User: The target is an mRNA interferase toxin of the RelE/StbE family, from a type II toxin-antitoxin system of the DPANN group. Its site combines helical and strand surfaces, and the binder is a 91-residue minibinder.

Target: MSYEFIFTTLCEKQINKATRKNPLLKKIINNKIDEITLHPHHYKPLRYNFAGERRVHIMRNYVLKFKIDEKNKIITFIFFGHHDKAY

Starting binder: DEDIIAFQHLLLMARLRREFEEAKKRGDVKGAIRAAEAILKAIESAIRKAKAALAASTSPKERREIKAFIEAERKNYRKFQRRLREQRALQ

Folding the sequences together gives this model.
């Protein structure tokens, strides 16, 4: 059973900016979001993360962060960007 | 081309779902109705495009993926039809 997902406004802008001229990145992000919505608990929360944030690396340098709302079965993607800026 | 269409649909759906959920949280029934209607139109368009891609596809793997997409979007369509009816009942 797949979860629904939404983007924060920030994450939507970050994804649009990063993918504007990069069709390979579009495909990789699409496939990764499909995987996450089918298996959202596969990626465990980060240790010492106060908001329950989970992260997935995309290519060598990008990080996609998300949170899970179990009550509503909704995944919120909150950040996409270079790992140096994911602090 | 089909990868571009799938990605555009993914972005649109994520945006519209966010708008729907935010409208519900603030009690904006008309906003929730508009978002749900836009979601239904987006799903209809995606299914139409996926059926065209299925008719043109000769790859067994690709055909299975397109069929799975169509079935998943049909489930989403029924879900948002119900959610739209629920919001209209609040007007």
């Amino acid at each position: 059973m797949s979860y629904e997902f939404i983007f924060t406004t920030l994450c939507e802008k970050q994804i649009n900016k990063a993918t504007r001229k990069n069709p390979l990145l579009k495909k990789i992000i699409n496939n990764k979001i499909d995987e996450i919505t089918l298996h959202p608990h596969h990626y465990k929360p980060l240790r010492y993360n106060f908001a329950g944030e989970r992260r997935v690396h995309i290519m060598r340098n990008y990080v996609l962060k998300f949170k899970i709302d179990e009550k509503n079965k909704i995944i919120t993607f909150i950040f996409f960007g270079h790992h140096d800026k994911a602090y | 081309d089909e990868d571009i269409i799938a990605f555009q649909h993914l972005l649109l759906m994520a945006r519209l779902r966010r708008e729907f959920e935010e409208a519900k949280k603030r009690g904006d029934v008309k906003g929730a109705i508009r978002a749900a209607e836009a979601i239904l139109k987006a799903i209809e368009s995606a299914i139409r495009k996926a059926k065209a891609a299925l008719a043109a596809s000769t790859s067994p793997k690709e055909r299975r993926e397109i069929k799975a997409f169509i079935e998943a979007e049909r489930k989403n369509y029924r879900k948002f039809q119900r959610r739209l009816r629920e919001q209209r009942a609040l007007q």

Model: All structures and outcomes here are computed, not measured. The binder's first helix lies across the site, while its third reaches target Glu4. Each variant is compared with the template, the best design so far.

User: Binder Phe7 rests against target Ile15, Thr19, Lys26 and Ile29. What does F7D do?

Model: It comes out behind in the prediction, with no reliable placement on the target. Aspartate probably leaves this largely greasy pocket unfilled while burying a charge.

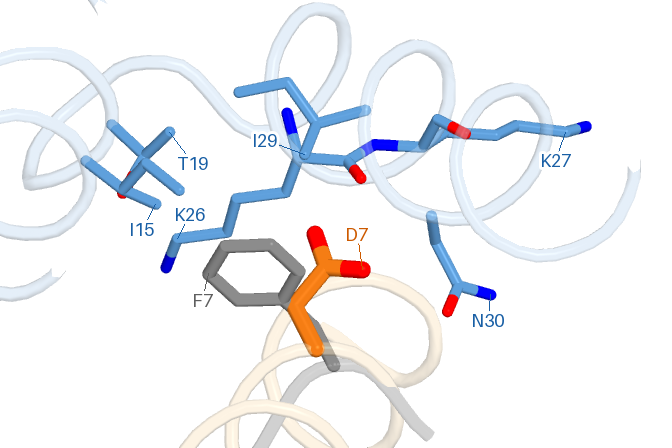
F7D overlaid on the template's pose near target Ile15, Thr19, Lys26 and Ile29, with the old side chain gray, the new orange and target residues blue. Each close-up shows one of several predicted models, with close polar atoms joined by dashes; the text counts only contacts that most of the models share.

User: What about A6Q, where the alanine grazes target Asn30?

Model: The prediction is about level, so the template stays. Glutamine also just brushes Asn30, suggesting a peripheral position. Elsewhere, binder Arg18 gains a hydrogen bond to target Thr9.

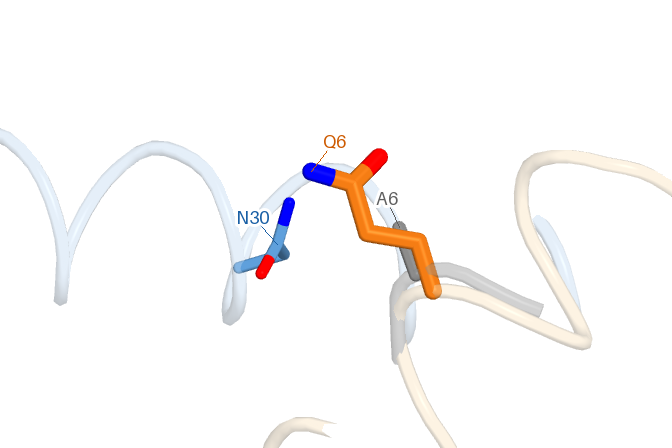
A6Q beside target Asn30.

User: And F7W, changing the ring that lies against target Ile15 and Ile29?

Model: This variant comes out behind, and its docking is uncertain. Tryptophan is still aromatic, but may be too bulky for the pocket.

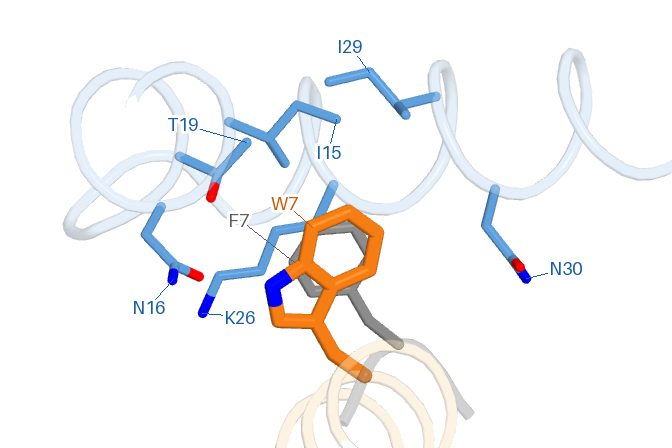
F7W among target Ile15, Thr19, Lys26 and Ile29.

User: F7W+A14Y also replaces the alanine lying on target Phe5, Ile6 and Phe7. How does it fare?

Model: The pair comes out behind, without a dependable pose. Tyrosine may crowd the target strand, though F7W alone already loses ground.

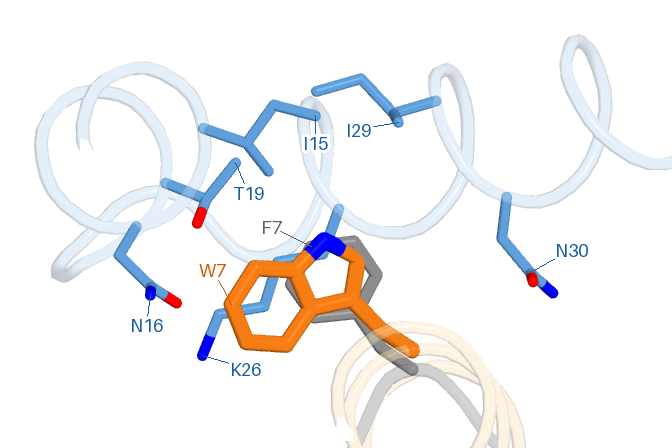
F7W from this pair, overlaid on the template's pose near target Ile15 and Ile29.

User: Binder Arg17 leans on target Glu4. What happens with R17E?

Model: The prediction puts it behind and settles on no clear arrangement. Placing one carboxylate beside another probably causes repulsion.

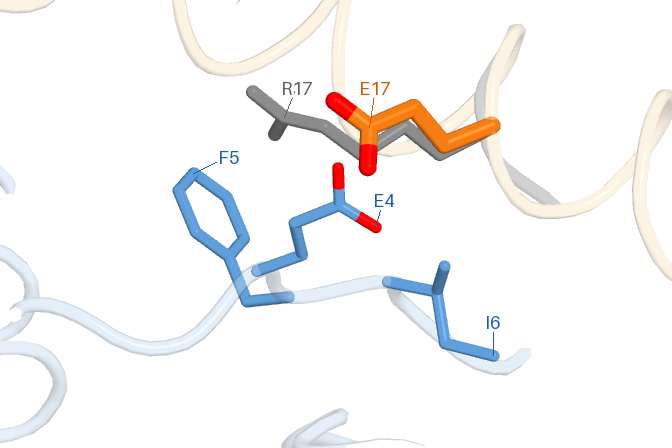
R17E overlaid on the template's pose beside target Glu4, Phe5 and Ile6.

User: R17H+R83K changes that arginine and binder Arg83, which forms a salt bridge with target Glu4. What follows?

Model: It comes out behind, with its placement unresolved. Histidine is shorter and mostly neutral, and lysine lacks arginine's broad hydrogen-bonding group, so either mutation could be responsible.

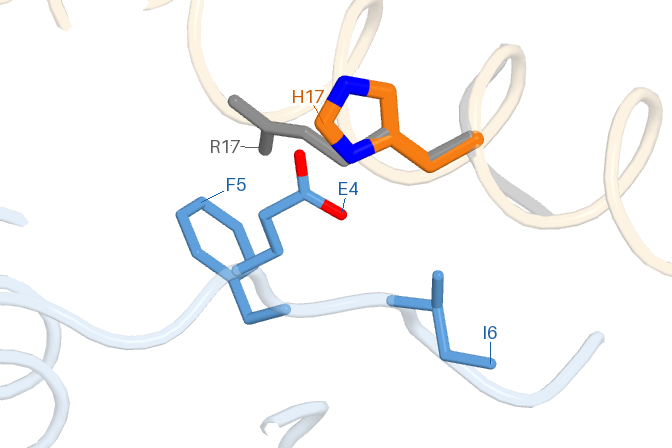
R17H overlaid on the template's pose near target Glu4, Phe5 and Ile6.

User: Binder Ile4 has no consistent contact with the target. What does I4E do?

Model: It comes out ahead in the prediction and becomes the template. The new glutamate lies against target Lys26 and forms a salt bridge with it, which likely turns an idle position into a useful extension of the interface.

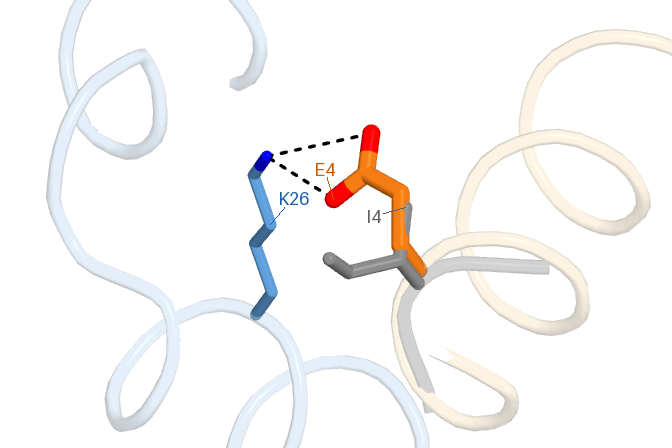
I4E beside target Lys26.

User: Binder Leu10 nestles among target Phe5, Phe7, Asn30 and Ile33, and binder Arg17 meets target Glu4. How about L10Q+R17N?

Model: That variant falls far behind, with no trustworthy pose. Glutamine puts a polar amide in a mostly hydrophobic patch, while asparagine gives up arginine's reach and charge. Both plausibly hurt, but their shares cannot be separated.

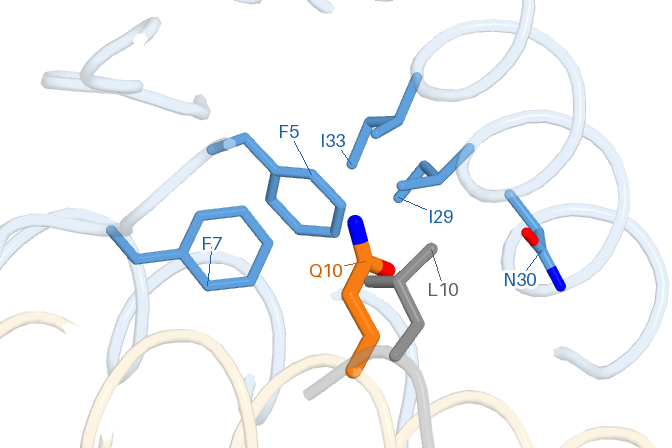
L10Q overlaid on the template's pose among target Phe5, Phe7, Asn30 and Ile33.

User: And R15A, where the arginine lies along target Glu12 in a salt bridge?

Model: It comes out far behind, and the binder has no clear placement. Alanine can neither reach the glutamate nor balance its charge, which suggests that this pairing is an important anchor.

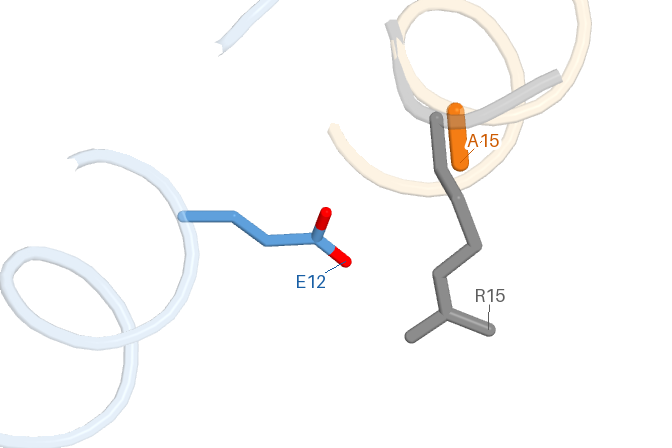
R15A opposite target Glu12.

User: R17M+K79D replaces the arginine touching target Glu4 and a lysine salt-bridged to it. What is the result?

Model: The pair comes out behind. Binder Met17 contacts target Glu4 and Ile6, but Asp79 brings a negative charge near that glutamate, a likely penalty alongside the lost positive charges. Elsewhere, binder Asp3 gains contact with target Lys27, binder Arg15 loses its packing against target Glu12, and binder Glu21 no longer sits near target Glu4.

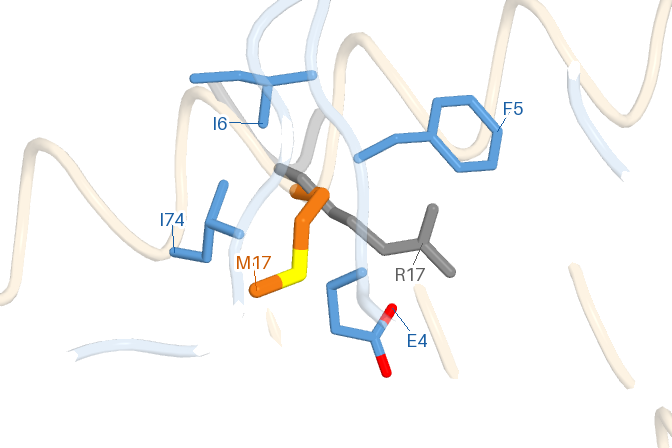
R17M near target Glu4, Phe5, Ile6 and Ile74.

User: What about A14V, at the alanine facing target Phe5, Ile6 and Phe7?

Model: The prediction places it far behind, with no convincing docking. Valine's branched side chain probably holds the helix away from a strand it needs to approach closely.

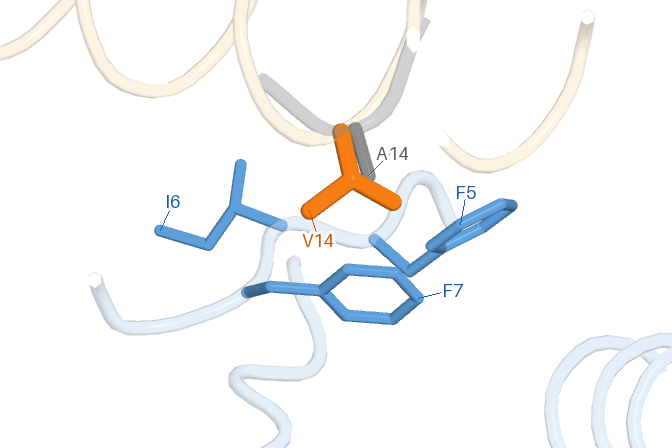
A14V overlaid on the template's pose against target Phe5, Ile6 and Phe7.

User: Binder Phe80 only skims target Glu4. Does F80N matter?

Model: It comes out about even and is not kept. Asn80 makes no lasting target contact, while binder Arg17 gains a salt bridge with target Glu4 and binder Glu21 is no longer close to that residue. The phenyl ring apparently contributes little.

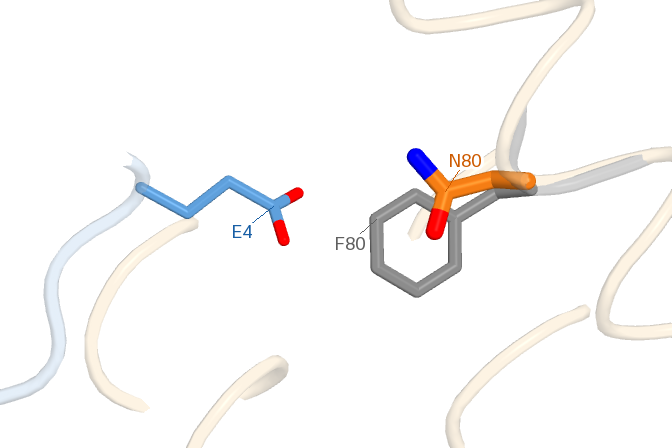
F80N near target Glu4.

User: E21V+F80Y changes the same ring, plus a glutamate that touches target Ile74 and sits near the like charge of target Glu4. How does it compare?

Model: This pair comes out ahead and is carried forward. Binder Tyr80 rests against target Glu4 and hydrogen-bonds to it, while Val21 only grazes target Ile74. Binder Arg15 loses its packing against target Glu12. The gain may reflect the new hydrogen bond, reduced repulsion or both, as neither mutation appears alone.

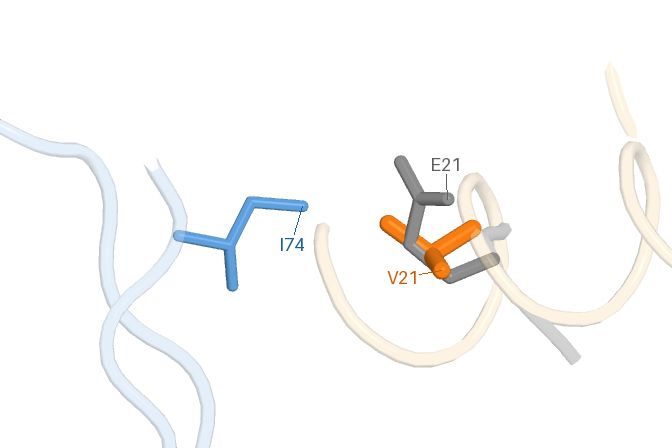
E21V beside target Ile74.

User: What does F7R do in the pocket formed by target Ile15, Thr19, Lys26 and Ile29?

Model: It lands far behind in the prediction, lacking a reliable pose. A positive charge probably suits neither the isoleucines nor the nearby lysine. Together with aspartate and tryptophan, this suggests that the pocket selects for both size and hydrophobicity.

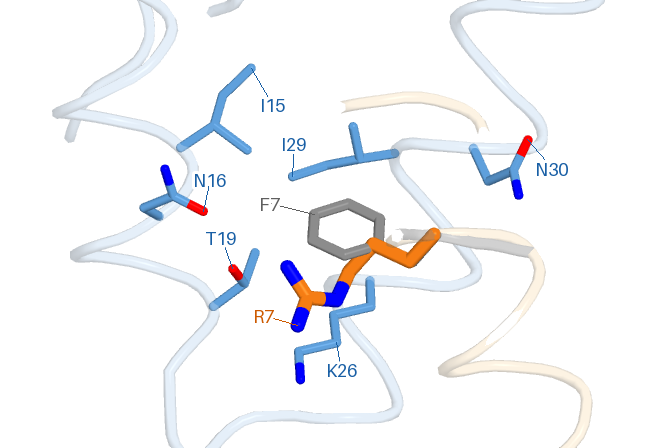
F7R overlaid on the template's pose near target Ile15, Thr19, Lys26 and Ile29.

User: And K79M, at the lysine salt-bridged to target Glu4?

Model: The outcome is essentially unchanged, and the template keeps lysine. Methionine lies against the glutamate without pairing charges. That bridge seems dispensable, perhaps because binder Arg17, Tyr80 and Arg83 remain around the same residue.

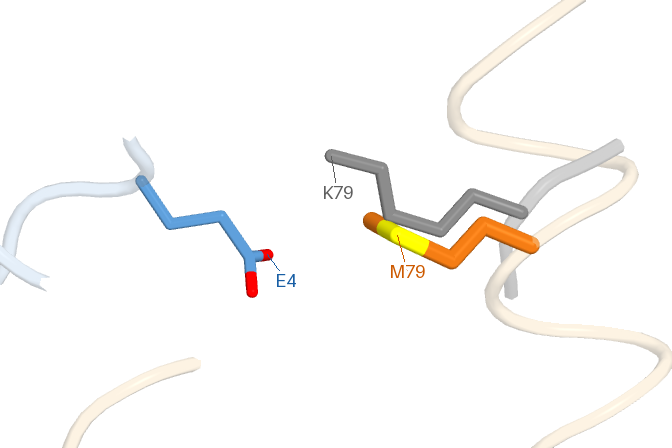
K79M beside target Glu4.

User: A14G removes the methyl group resting on target Phe5, Ile6 and Phe7. What happens?

Model: It comes out far ahead in the prediction and becomes the template. Binder Gly14 forms a backbone-to-backbone hydrogen bond with target Phe7. Binder Arg15 regains its packing against target Glu12, and binder Arg18 now touches target Thr8. Glycine usually costs a helix some stability, but here it likely lets the two backbones draw together, consistent with valine's setback.

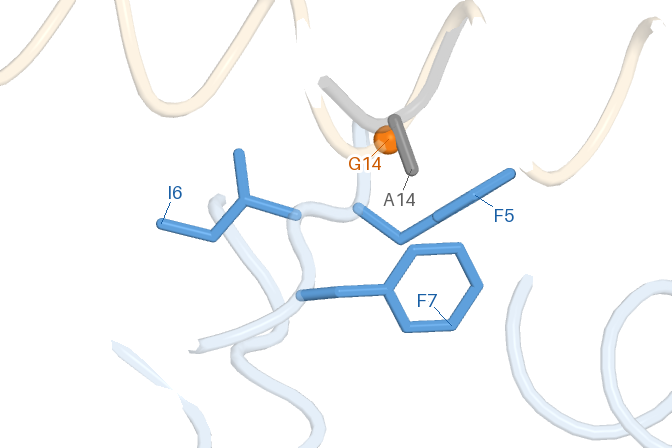
A14G against target Phe5, Ile6 and Phe7.

User: How about F7R+K79W, replacing the ring by target Ile15 and Ile29 and the lysine paired with target Glu4?

Model: The variant comes out far behind, with its position on the target uncertain. F7R alone does similar damage in the previous template, so this says little about tryptophan at position 79.

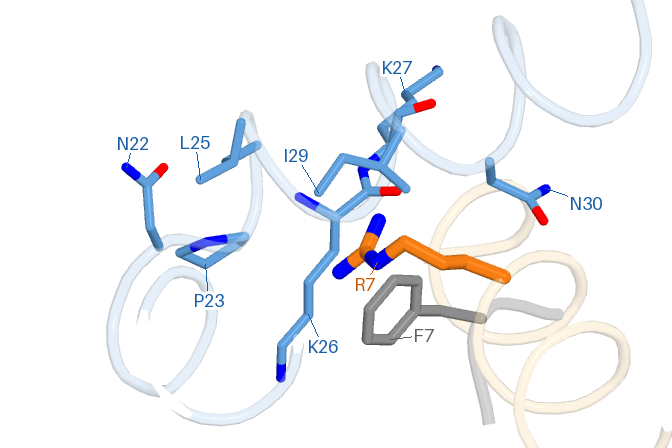
F7R from this pair, overlaid on the template's pose near target Leu25, Lys26 and Ile29.

User: What does A6M do, given the alanine's light touch on target Asn30?

Model: It comes out roughly level and is not adopted. Methionine still only skims Asn30, again suggesting a tolerant edge position. Binder Leu11 gains contact with target Ile15, while binder Glu4 loses its packing against target Lys26.

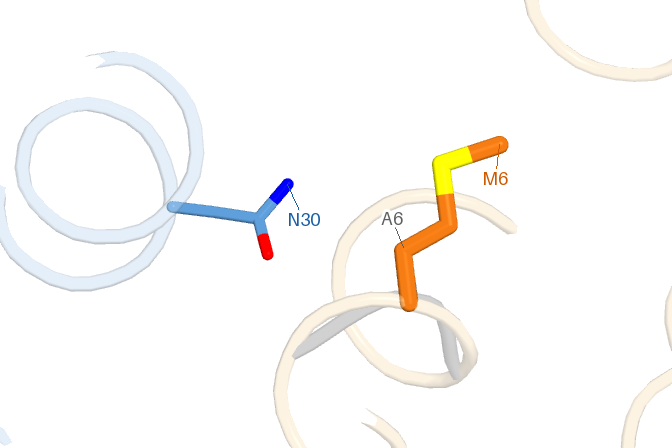
A6M beside target Asn30.

User: Which design is best overall?

Model: The template carrying I4E+A14G+E21V+F80Y comes out far ahead of the start in the prediction, with a confidently modelled interface.

Its sequence: DEDEIAFQHLLLMGRLRREFVEAKKRGDVKGAIRAAEAILKAIESAIRKAKAALAASTSPKERREIKAFIEAERKNYRKYQRRLREQRALQ

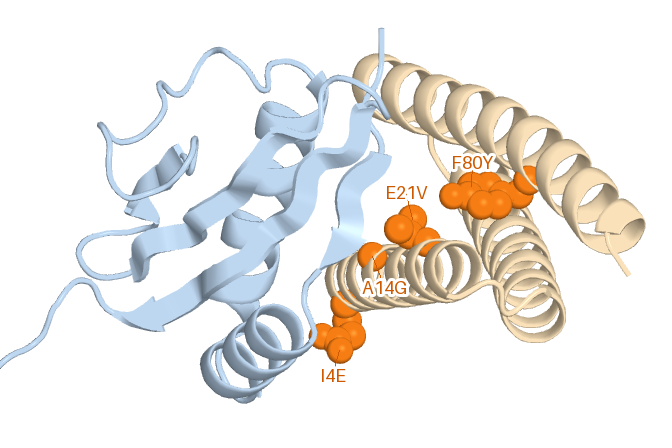
The final complex, with the target pale blue, the binder pale orange and side chains that differ from the start as orange spheres.

User: What does this target want from a binder?

Model: The predictions favor a helix with a closely fitted hydrophobic face. Binder Phe7 fills the pocket by target Ile15 and Ile29, while Leu10 and Leu11 cover the target's own Phe7. Glycine at binder position 14 lets the backbone meet the target strand.

Around that core, they favor complementary charges: binder Glu4 for target Lys26, and binder Arg15 and Arg18 for target Glu12. Target Glu4 is met by binder Arg17, Arg83, the Tyr80 hydroxyl and Lys79, although methionine serves about as well at 79. Binder Arg17 and Arg18 also hydrogen-bond to the backbone of target Phe5 and Phe7, respectively.

They disfavor charge or extra bulk at binder position 7, larger side chains at 14, removing the arginine at 15, and acidic residues facing target Glu4. A polar residue at binder position 10 is probably best avoided too, though that evidence comes from a paired mutation.